Engineer: Which surface does this minibinder cover on its target, a cupin type-2 domain-containing protein from Anaerolineae?

Target: MLLIDHASQAVDWRGRDKNVAQRTLVSAQTGATNLTIWELHSPVDTGAPMHVHPHEETITVLQGHIVARIGEERVEAHTGQTIYMPVDVPHGFRVVGDAPAHLLVVFPVGDVTYEYMRSRYNPADVNERLA

Starting binder: MWKEITLEEFKEKFKEISKEYGFPDALFDLMMSDIEKEYGKILSAIAKYNEEKDNIILLLRVKSDDDFIDDLLIFFEEGEWIVEFQDEDSIKNQ

Predicted complex (target, then binder):
Amino acid sequence: MLLIDHASQAVDWRGRDKNVAQRTLVSAQTGATNLTIWELHSPVDTGAPMHVHPHEETITVLQGHIVARIGEERVEAHTGQTIYMPVDVPHGFRVVGDAPAHLLVVFPVGDVTYEYMRSRYNPADVNERLA
Amino acid sequence: MWKEITLEEFKEKFKEISKEYGFPDALFDLMMSDIEKEYGKILSAIAKYNEEKDNIILLLRVKSDDDFIDDLLIFFEEGEWIVEFQDEDSIKNQ
């Protein structure tokens, strides 16, 4: 399929309250080799937790206001702005303000993978640290 | 399967598991201090217990000094305590 009508794509309802509408516009499922594109309609106070992946990512704000953390930096983006997230840099974002955000998310891979950031506490390290 | 428990009930079980695996008594306070230093003030905590598996989890919502909100999951896995950033959906899938 060479032309994608956004309204024709199935909605994957995400988030704790199932209130984030995600549409996959392009991916391996639609025949792409090196692209994933998601359209999101995201309420205030929703977003993505801190995570990392071996792919670049962009988030374009078609309408709204988001705050992102990219490594140690805090970045705000409004309508008409794009956030660039480099390979292997921990990042996350949240919709802020008083209205939902309309976002376009792009990855240069057909199948997106990622890992949420985590810290590990083992007995040896903790006992040494507190010694 | 998972049921909500009090933070005091969580801390009691946390101490029991931690002692069994050789952690010091100060571990919980250390973890909370690390979380506050790195991610910010704890706004809420929800503790849950699985009676069938006899295990616990703690869900924390934190707010940084620059108003960034994160959700963290604390759980025990293979002799270690894990603090992990969690999508709210992943809690429902566990």
């Amino acid at each position: 399929m060479l032309l994608i009508d956004h309204a024709s794509q199935a909605v994957d309802w995400r988030g704790r309250d199932k209130n984030v509408a995600q549409r996959t516009l392009v991916s391996a499922q639609t025949g792409a080799t090196n692209l994933t594109i998601w359209e999101l309609h995201s309420p205030v106070d929703t977003g993505a937790p801190m995570h990392v992946h071996p792919h670049e990512e962009t988030i374009t704000v078609l309408q709204g206001h988001i705050v992102a953390r990219i490594g140690e930096e805090r970045v705000e983006a409004h309508t008409g702005q794009t956030i660039y997230m480099p390979v292997d840099v921990p990042h996350g974002f949240r919709v802020v303000g008083d209205a939902p955000a309309h976002l376009l998310v792009v990855f240069p891979v057909g199948d997106v993978t990622y890992e949420y950031m985590r810290s590990r506490y083992n007995p040896a390290d903790v006992n040494e640290r507190l010694a | 399967m998972w049921k909500e428990i009090t933070l005091e009930e969580f801390k009691e079980k946390f101490k029991e598991i931690s002692k069994e695996y050789g952690f010091p008594d100060a571990l919980f306070d250390l973890m909370m201090s690390d979380i506050e230093k790195e991610y910010g003030k704890i706004l809420s905590a929800i503790a849950k217990y699985n009676e069938e598996k006899d295990n616990i989890i703690l869900l924390l919502r934190v707010k940084s000094d620059d108003d960034f909100i994160d959700d963290l999951l604390i759980f025990f896995e293979e002799g270690e305590w894990i603090v992990e950033f969690q999508d709210e959906d992943s809690i429902k899938n566990q």

Analyst: It covers an arginine-rich face of strands and loops, plus a short helix. The binder's fourth strand pairs with the target backbone from M117 to Y121. All structures and binding effects here are computed and would need testing in the lab.

Engineer: Binder L30, in the second helix, rests against target R129 and L130. Would binding be better or worse after L30I?

Analyst: Neither, it is predicted to be similar. Isoleucine keeps target L130 and loses R129, a contact that seems dispensable. The starting binder remains the working design.

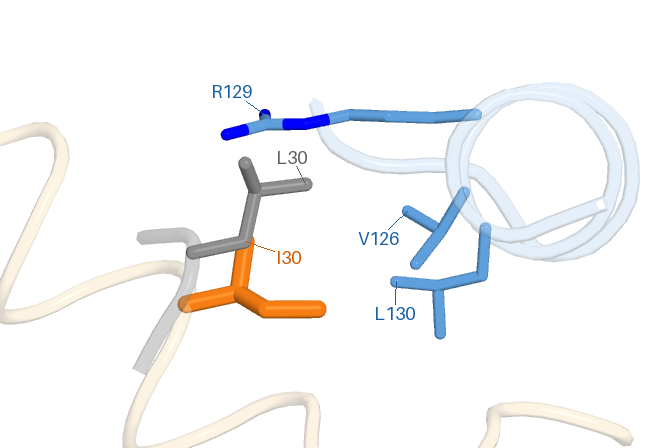
L30I beside target V126, R129 and L130, with the old side chain gray, the new one orange and the target blue. In every panel, a dashed line is a polar contact in that particular model; the text goes by what most predictions agree on, which may be fewer bonds.

Engineer: Binder L59, in the second strand, grazes target R16. How does L59I fare against the working design?

Analyst: About equally in the predictions, so leucine stays. Isoleucine has no lasting target contact, but there was little to lose.

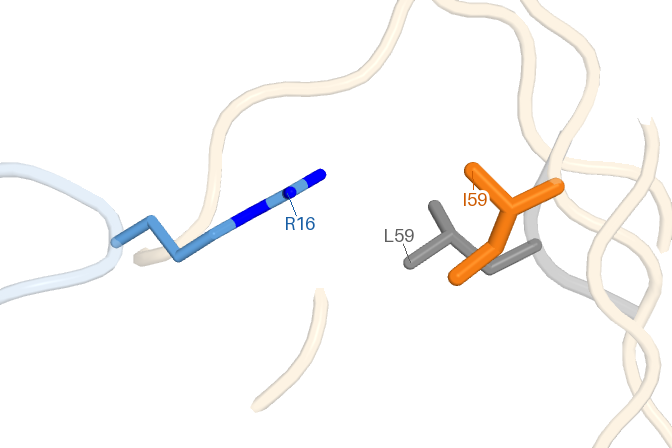
L59I near target R16.

Engineer: Binder loop residue D66 forms a salt bridge with target R69 and a backbone hydrogen bond to R74, while binder E88 pairs with target R16. D66P with E88T: keep or toss?

Analyst: Either, as predicted binding is about unchanged, so neither carries forward. Proline loses its contacts and threonine only brushes target R16. Binder D67 picks up a salt bridge to target R74, which may compensate.

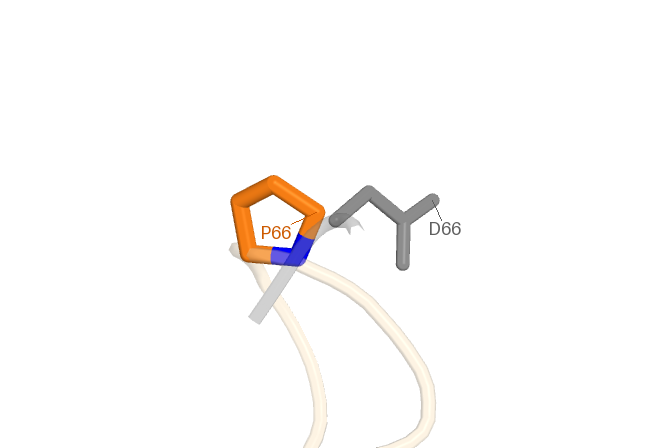
D66P, with the old binder laid onto the new pose and no target residue near enough to draw.

Engineer: Binder F68, in the third strand, lies on target V67, A68, R69 and F93. Binder E84, in the fourth, pairs with target R118. Is F68E with E84W stronger or weaker?

Analyst: Weaker, by prediction. Binder E68 gains a salt bridge to target R69 but leaves the hydrophobic patch. Binder W84 hydrogen-bonds to the backbone of target Y116 but gives up the R118 salt bridge. Either trade could be responsible.

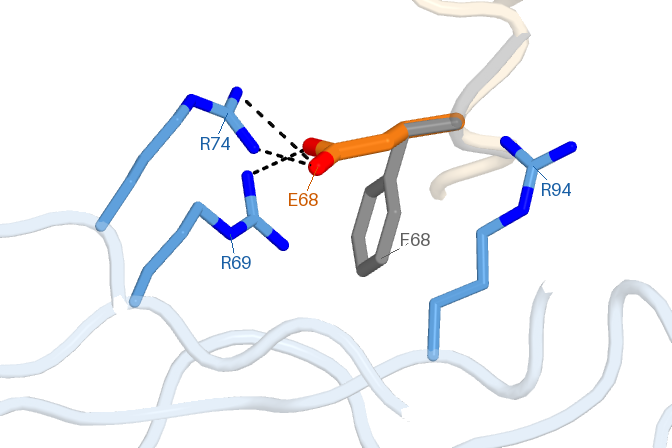
F68E near target R69, R74 and R94, with the old binder laid onto the new pose.

Engineer: In the binder's second helix, L30 touches target R129 and L130, and D34 bonds to target Y121 and R129. Should I worry about L30E with D34F?

Analyst: No, the pair should enhance predicted binding, and this becomes the working design. Binder E30 keeps target L130, F34 only skims target Y121, and binder Q86 now meets target Y116. With polar bonds lost, the contacts don't readily explain the gain.

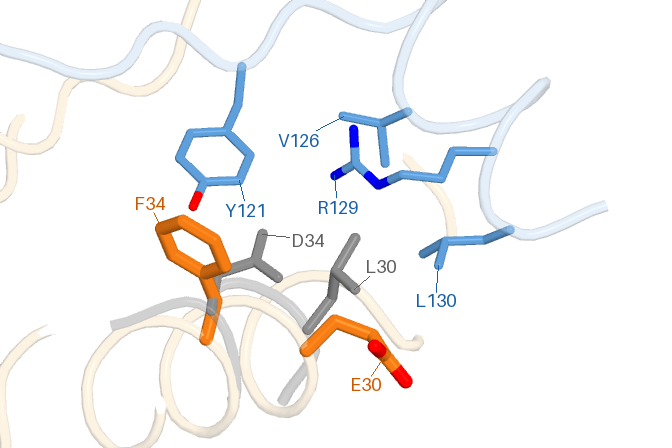
L30E and D34F beside target Y121, V126, R129 and L130.

Engineer: Binder V83 pairs backbones with target S119 and touches Y121, while binder E88 now just grazes target R16. Would V83L with E88T bind less well?

Analyst: Yes, far less well in the predictions, with no reliable binding arrangement emerging. E88T was tolerated in an earlier combination, so I suspect V83L. Leucine is longer and favors strands less than valine.

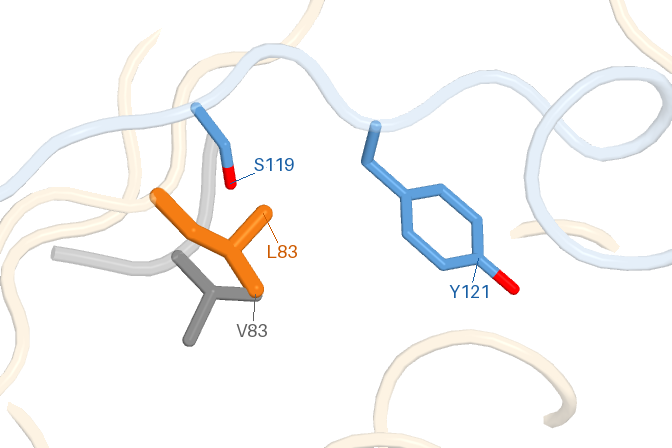
V83L near target S119 and Y121.

Engineer: Binder Q86, just past the fourth strand, leans on target Y116. Better or worse after Q86T?

Analyst: Better, as modelled, and it joins the working design. Threonine only lightly touches target P49 and Y116, but binder D87 gains backbone pairing with target R16 and contact with P49. The shorter side chain may let this loop settle closer.

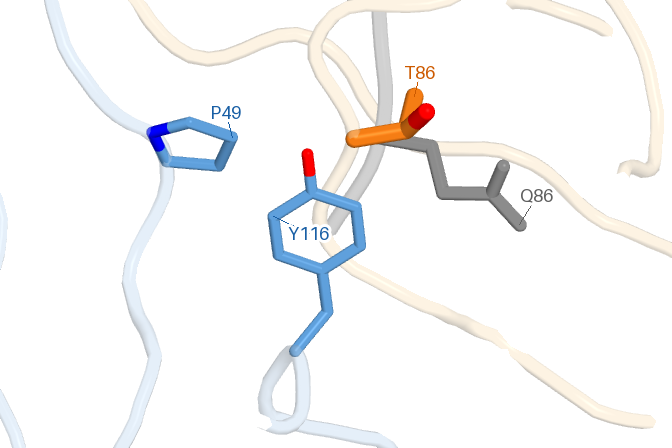
Q86T beside target P49 and Y116.

Engineer: Binder S44, in the first strand, brushes target R16, and D71, in the third, forms a salt bridge with it. How does S44Y with D71Y fare?

Analyst: Far worse, computationally. Neither tyrosine holds a target contact. Losing the charge pair is a plausible cause, though the added bulk at either position could matter.

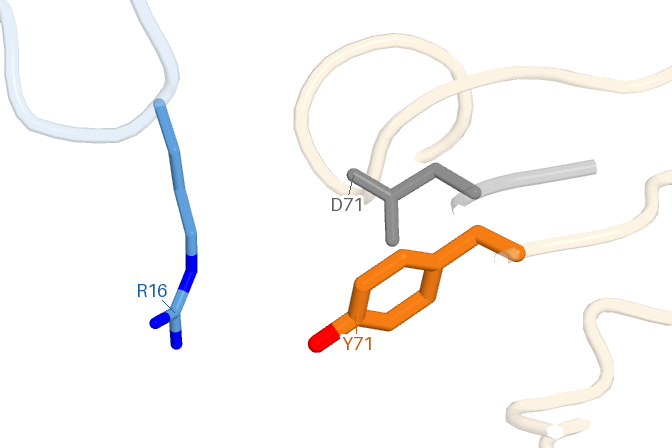
D71Y near target R16.

Engineer: Binder D71 pairs with target R16, and E80, in the fourth strand, with target R120. D71H with E80D: keep or toss?

Analyst: Toss, since predicted binding worsens greatly. Binder D80 retains its salt bridge and packing, whereas H71 loses the target. That again points toward needing an acid at 71, without isolating it.

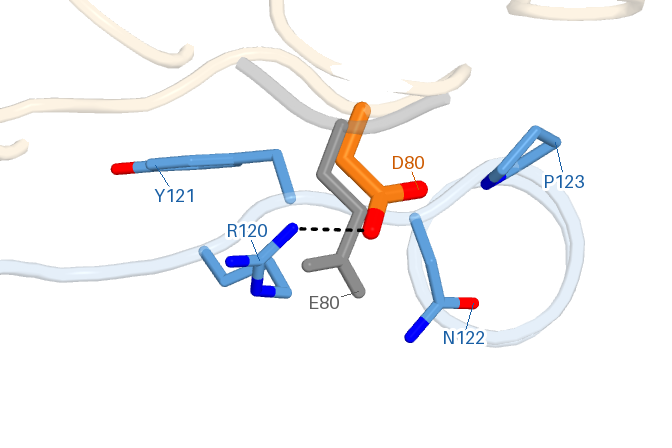
E80D beside target R120, Y121, N122 and P123.

Engineer: Binder F68 covers the target patch around V67 and F93. Binder D87 bonds to target Y116 and the R16 backbone. Is F68A with D87Q stronger or weaker?

Analyst: Much weaker, the predictions say. Glutamine keeps those bonds and adds one to the backbone of target G47, while alanine barely reaches target R94. The uncovered patch looks the likelier cause, although the lost charge may contribute.

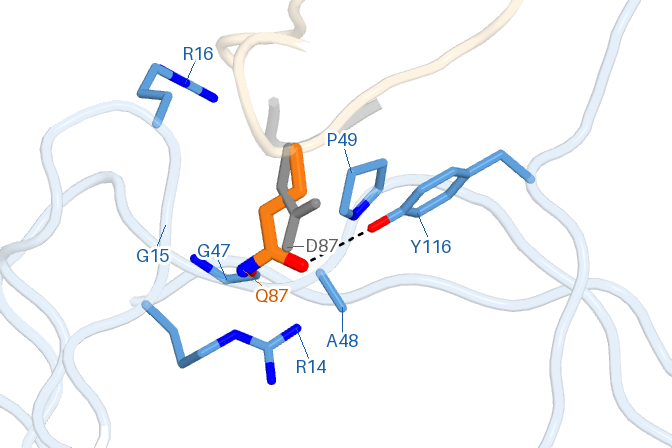
D87Q among target R14, G15, R16, G47, P49 and Y116.

Engineer: Binder F34 only skims target Y121. Could reverting it with F34D wreck binding?

Analyst: No, it seems to leave predicted binding alone, and F34 stays. Aspartate regains its bonds to target Y121 and R129, and binder E30 also pairs with R129. The earlier gain may therefore owe more to L30E than to phenylalanine.

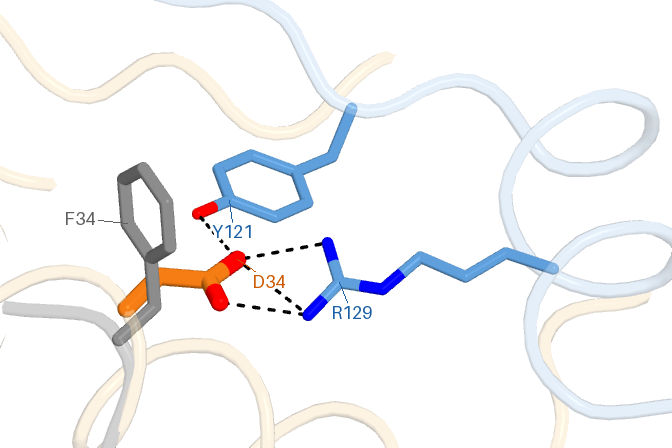
F34D beside target Y121 and R129.

Engineer: Binder loop residue F23 sits against target Y121, N122, P123 and V126, and binder V83 touches target Y121. Would F23P with V83S bind less well?

Analyst: Yes, a large loss is predicted. Serine keeps the strand pairing and hydrogen-bonds to target Y121, but proline hardly touches the target helix, and binder G22 loses its bond to target N127. Reduced hydrophobic cover from either substitution could explain it.

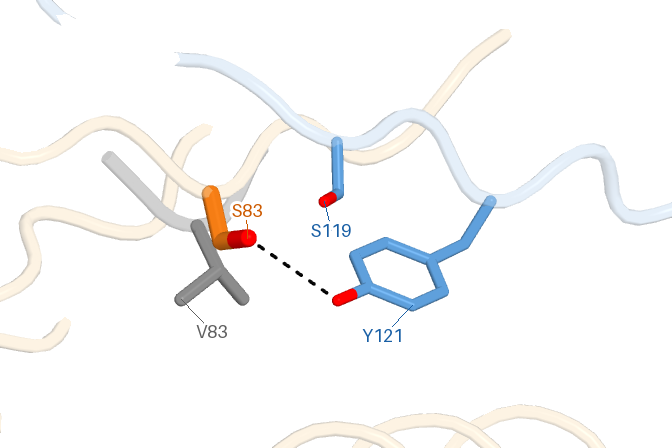
V83S beside target S119 and Y121.

Engineer: Binder L59 now contacts target R16, and F85, in the fourth strand, rests on target M50 and M117. Better or worse after L59K with F85M?

Analyst: Far worse, going by the predictions. Methionine keeps the same partners, while lysine has none, and binder D87 loses its backbone pairing with target R16. Positive charge near that arginine may be unwelcome, or methionine may fill the space less well than a ring.

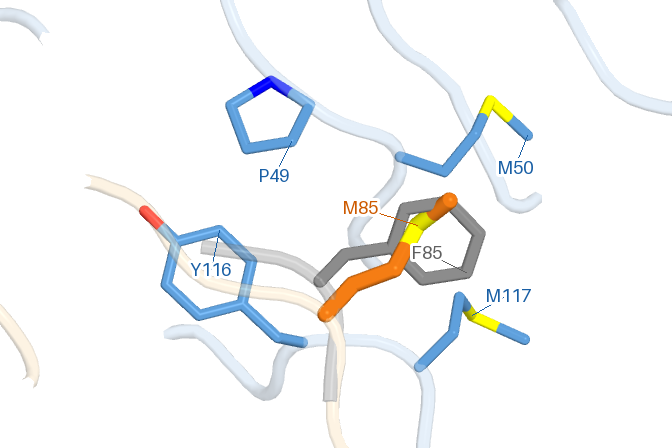
F85M beside target P49, M50, Y116 and M117.

Engineer: Binder F75, in the third strand, scarcely touches target R118. How does F75L fare?

Analyst: It is predicted to fare far worse. Leucine makes no stable target contact, but so small a change doesn't explain the drop. Perhaps the ring supports the binder's own fold.

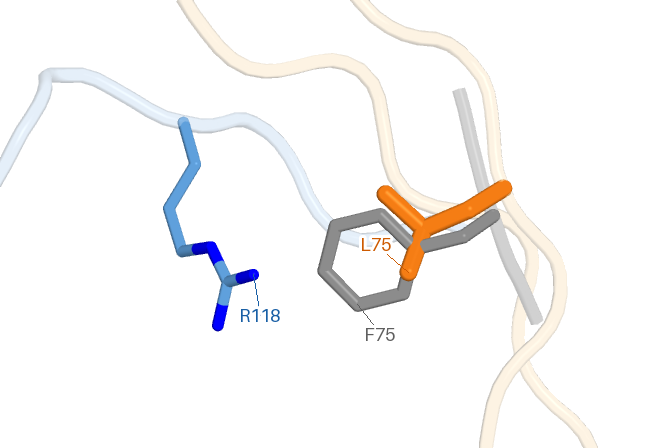
F75L near target R118.

Engineer: Binder S44 grazes target R16, and W81, in the fourth strand, pairs backbones with target Y121. S44T with W81F: keep or toss?

Analyst: Toss, as computed binding falls sharply. Threonine still grazes target R16, but phenylalanine loses the pairing, and binder F23 slips off target Y121 and N122. Tryptophan may brace this end of the interface, though it isn't changed alone.

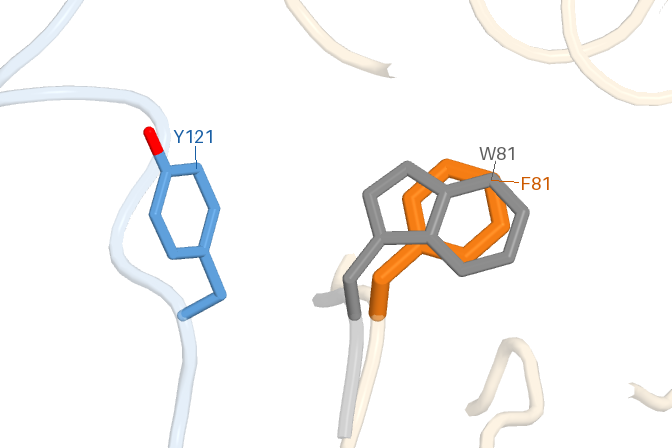
W81F beside target Y121.

Engineer: Binder E51 lies in a loop with no regular target contact, and binder F68 covers target V67, A68, R69, F93 and R94. Is E51P with F68I stronger or weaker?

Analyst: Stronger in the predictions, and both enter the working design. Binder I68 fits against target V67, R69 and R74, while P51 stays clear of the target. Isoleucine suits a strand and remains hydrophobic, and proline may stiffen its loop, so either could deserve credit.

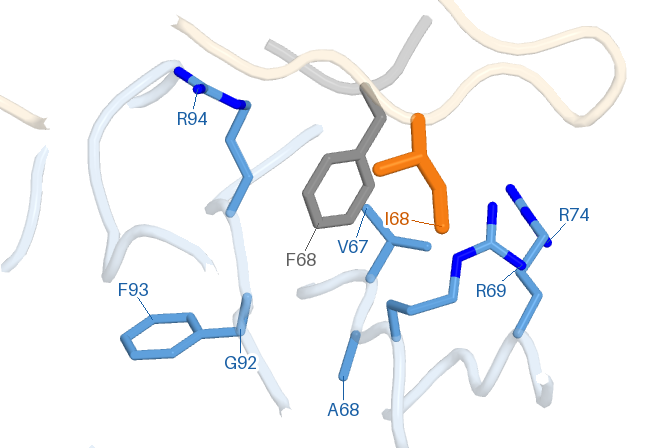
F68I among target V67, A68, R69, R74, F93 and R94.

Engineer: Binder E77, in the third strand, pairs with target R118, and G79, in the following loop, brushes target Y121 and P123. Should E77L with G79L worry me?

Analyst: Yes, binding is predicted to worsen. Both leucines make only glancing contact, the salt bridge disappears, and binder F23 loses target Y121 and V126. The missing charge could be responsible, or the turn may need glycine's flexibility.

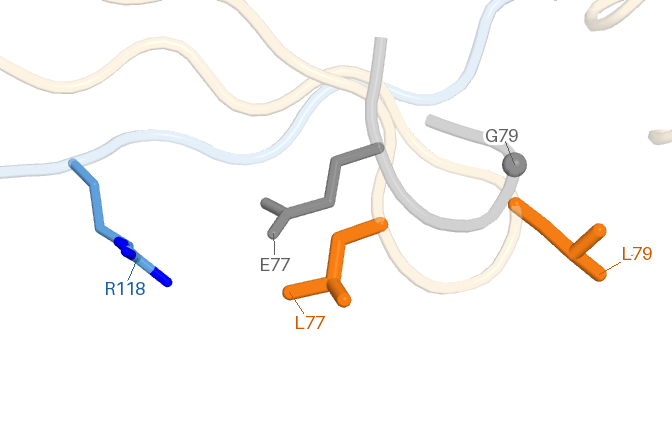
G79L and E77L near target R118.

Engineer: Binder D66 bonds to target R69 and R74, and binder E88 lightly touches target R16. Would D66M with E88L bind less well?

Analyst: Yes, much less well, as modelled. Methionine keeps the backbone bond to target R74 but loses the R69 salt bridge, and leucine has no lasting contact. D66P also lost that bridge in a tolerated mutant, so its loss may not be the cause.

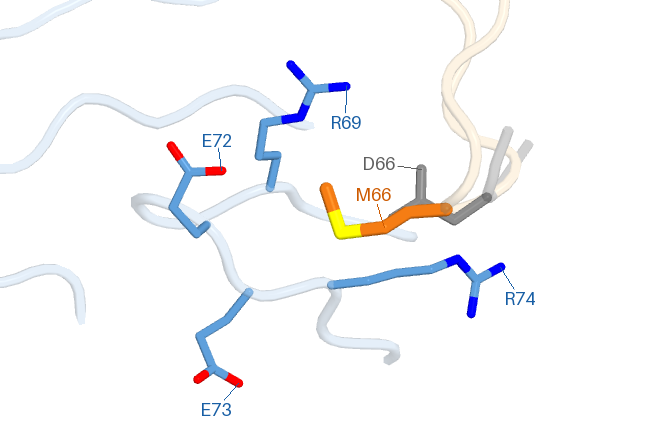
D66M beside target R69, E72, E73 and R74.

Engineer: Take binder E88 by itself, with its light touch on target R16. Better or worse after E88L?

Analyst: Far worse by prediction, even though leucine packs against target R16. This substitution could account for the previous drop, and the contacts don't explain it. Since threonine was tolerated in one combination, this loop may prefer a polar side chain without strictly needing a charge.

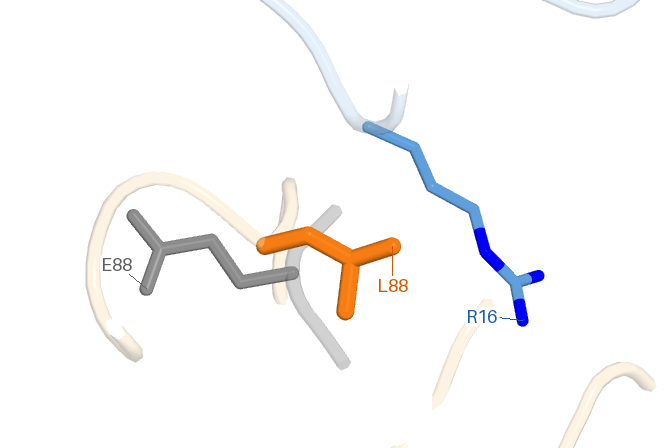
E88L beside target R16.

Engineer: Which design comes out best overall?

Analyst: The one carrying L30E, D34F, E51P, F68I and Q86T. It is predicted to bind far better than the start, with a confidently modelled interface.

Final binder: MWKEITLEEFKEKFKEISKEYGFPDALFDEMMSFIEKEYGKILSAIAKYNPEKDNIILLLRVKSDDDIIDDLLIFFEEGEWIVEFTDEDSIKNQ

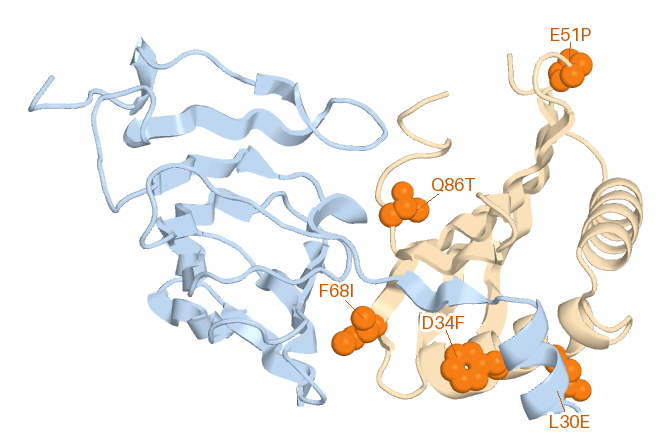
The final complex, with the target pale blue, the binder pale orange and side chains that differ from the start as orange spheres.

Engineer: So what does this target want from a binder?

Analyst: The predictions favor an edge strand, with binder W81, V83 and F85 pairing with target Y121, S119 and M117. Binder F23, L27 and M31 supply hydrophobic cover around target Y121, and a sizeable hydrophobic residue at binder 68 covers target V67.

They also favor acids facing the arginines: binder D71 toward target R16 and R94, E77 and E84 toward R118, and E80 toward R120. In the loop after the edge strand, threonine is preferred to glutamine at binder 86, and 88 does best kept polar. Binder 34 accepts either phenylalanine or aspartate.

Leucine at binder 75 or 88 is the clearest thing to avoid, as each alone sharply lowers predicted binding. Evidence from paired substitutions, which is less certain, also argues against replacing binder F23, D71, W81 or V83, or putting alanine or glutamate at 68.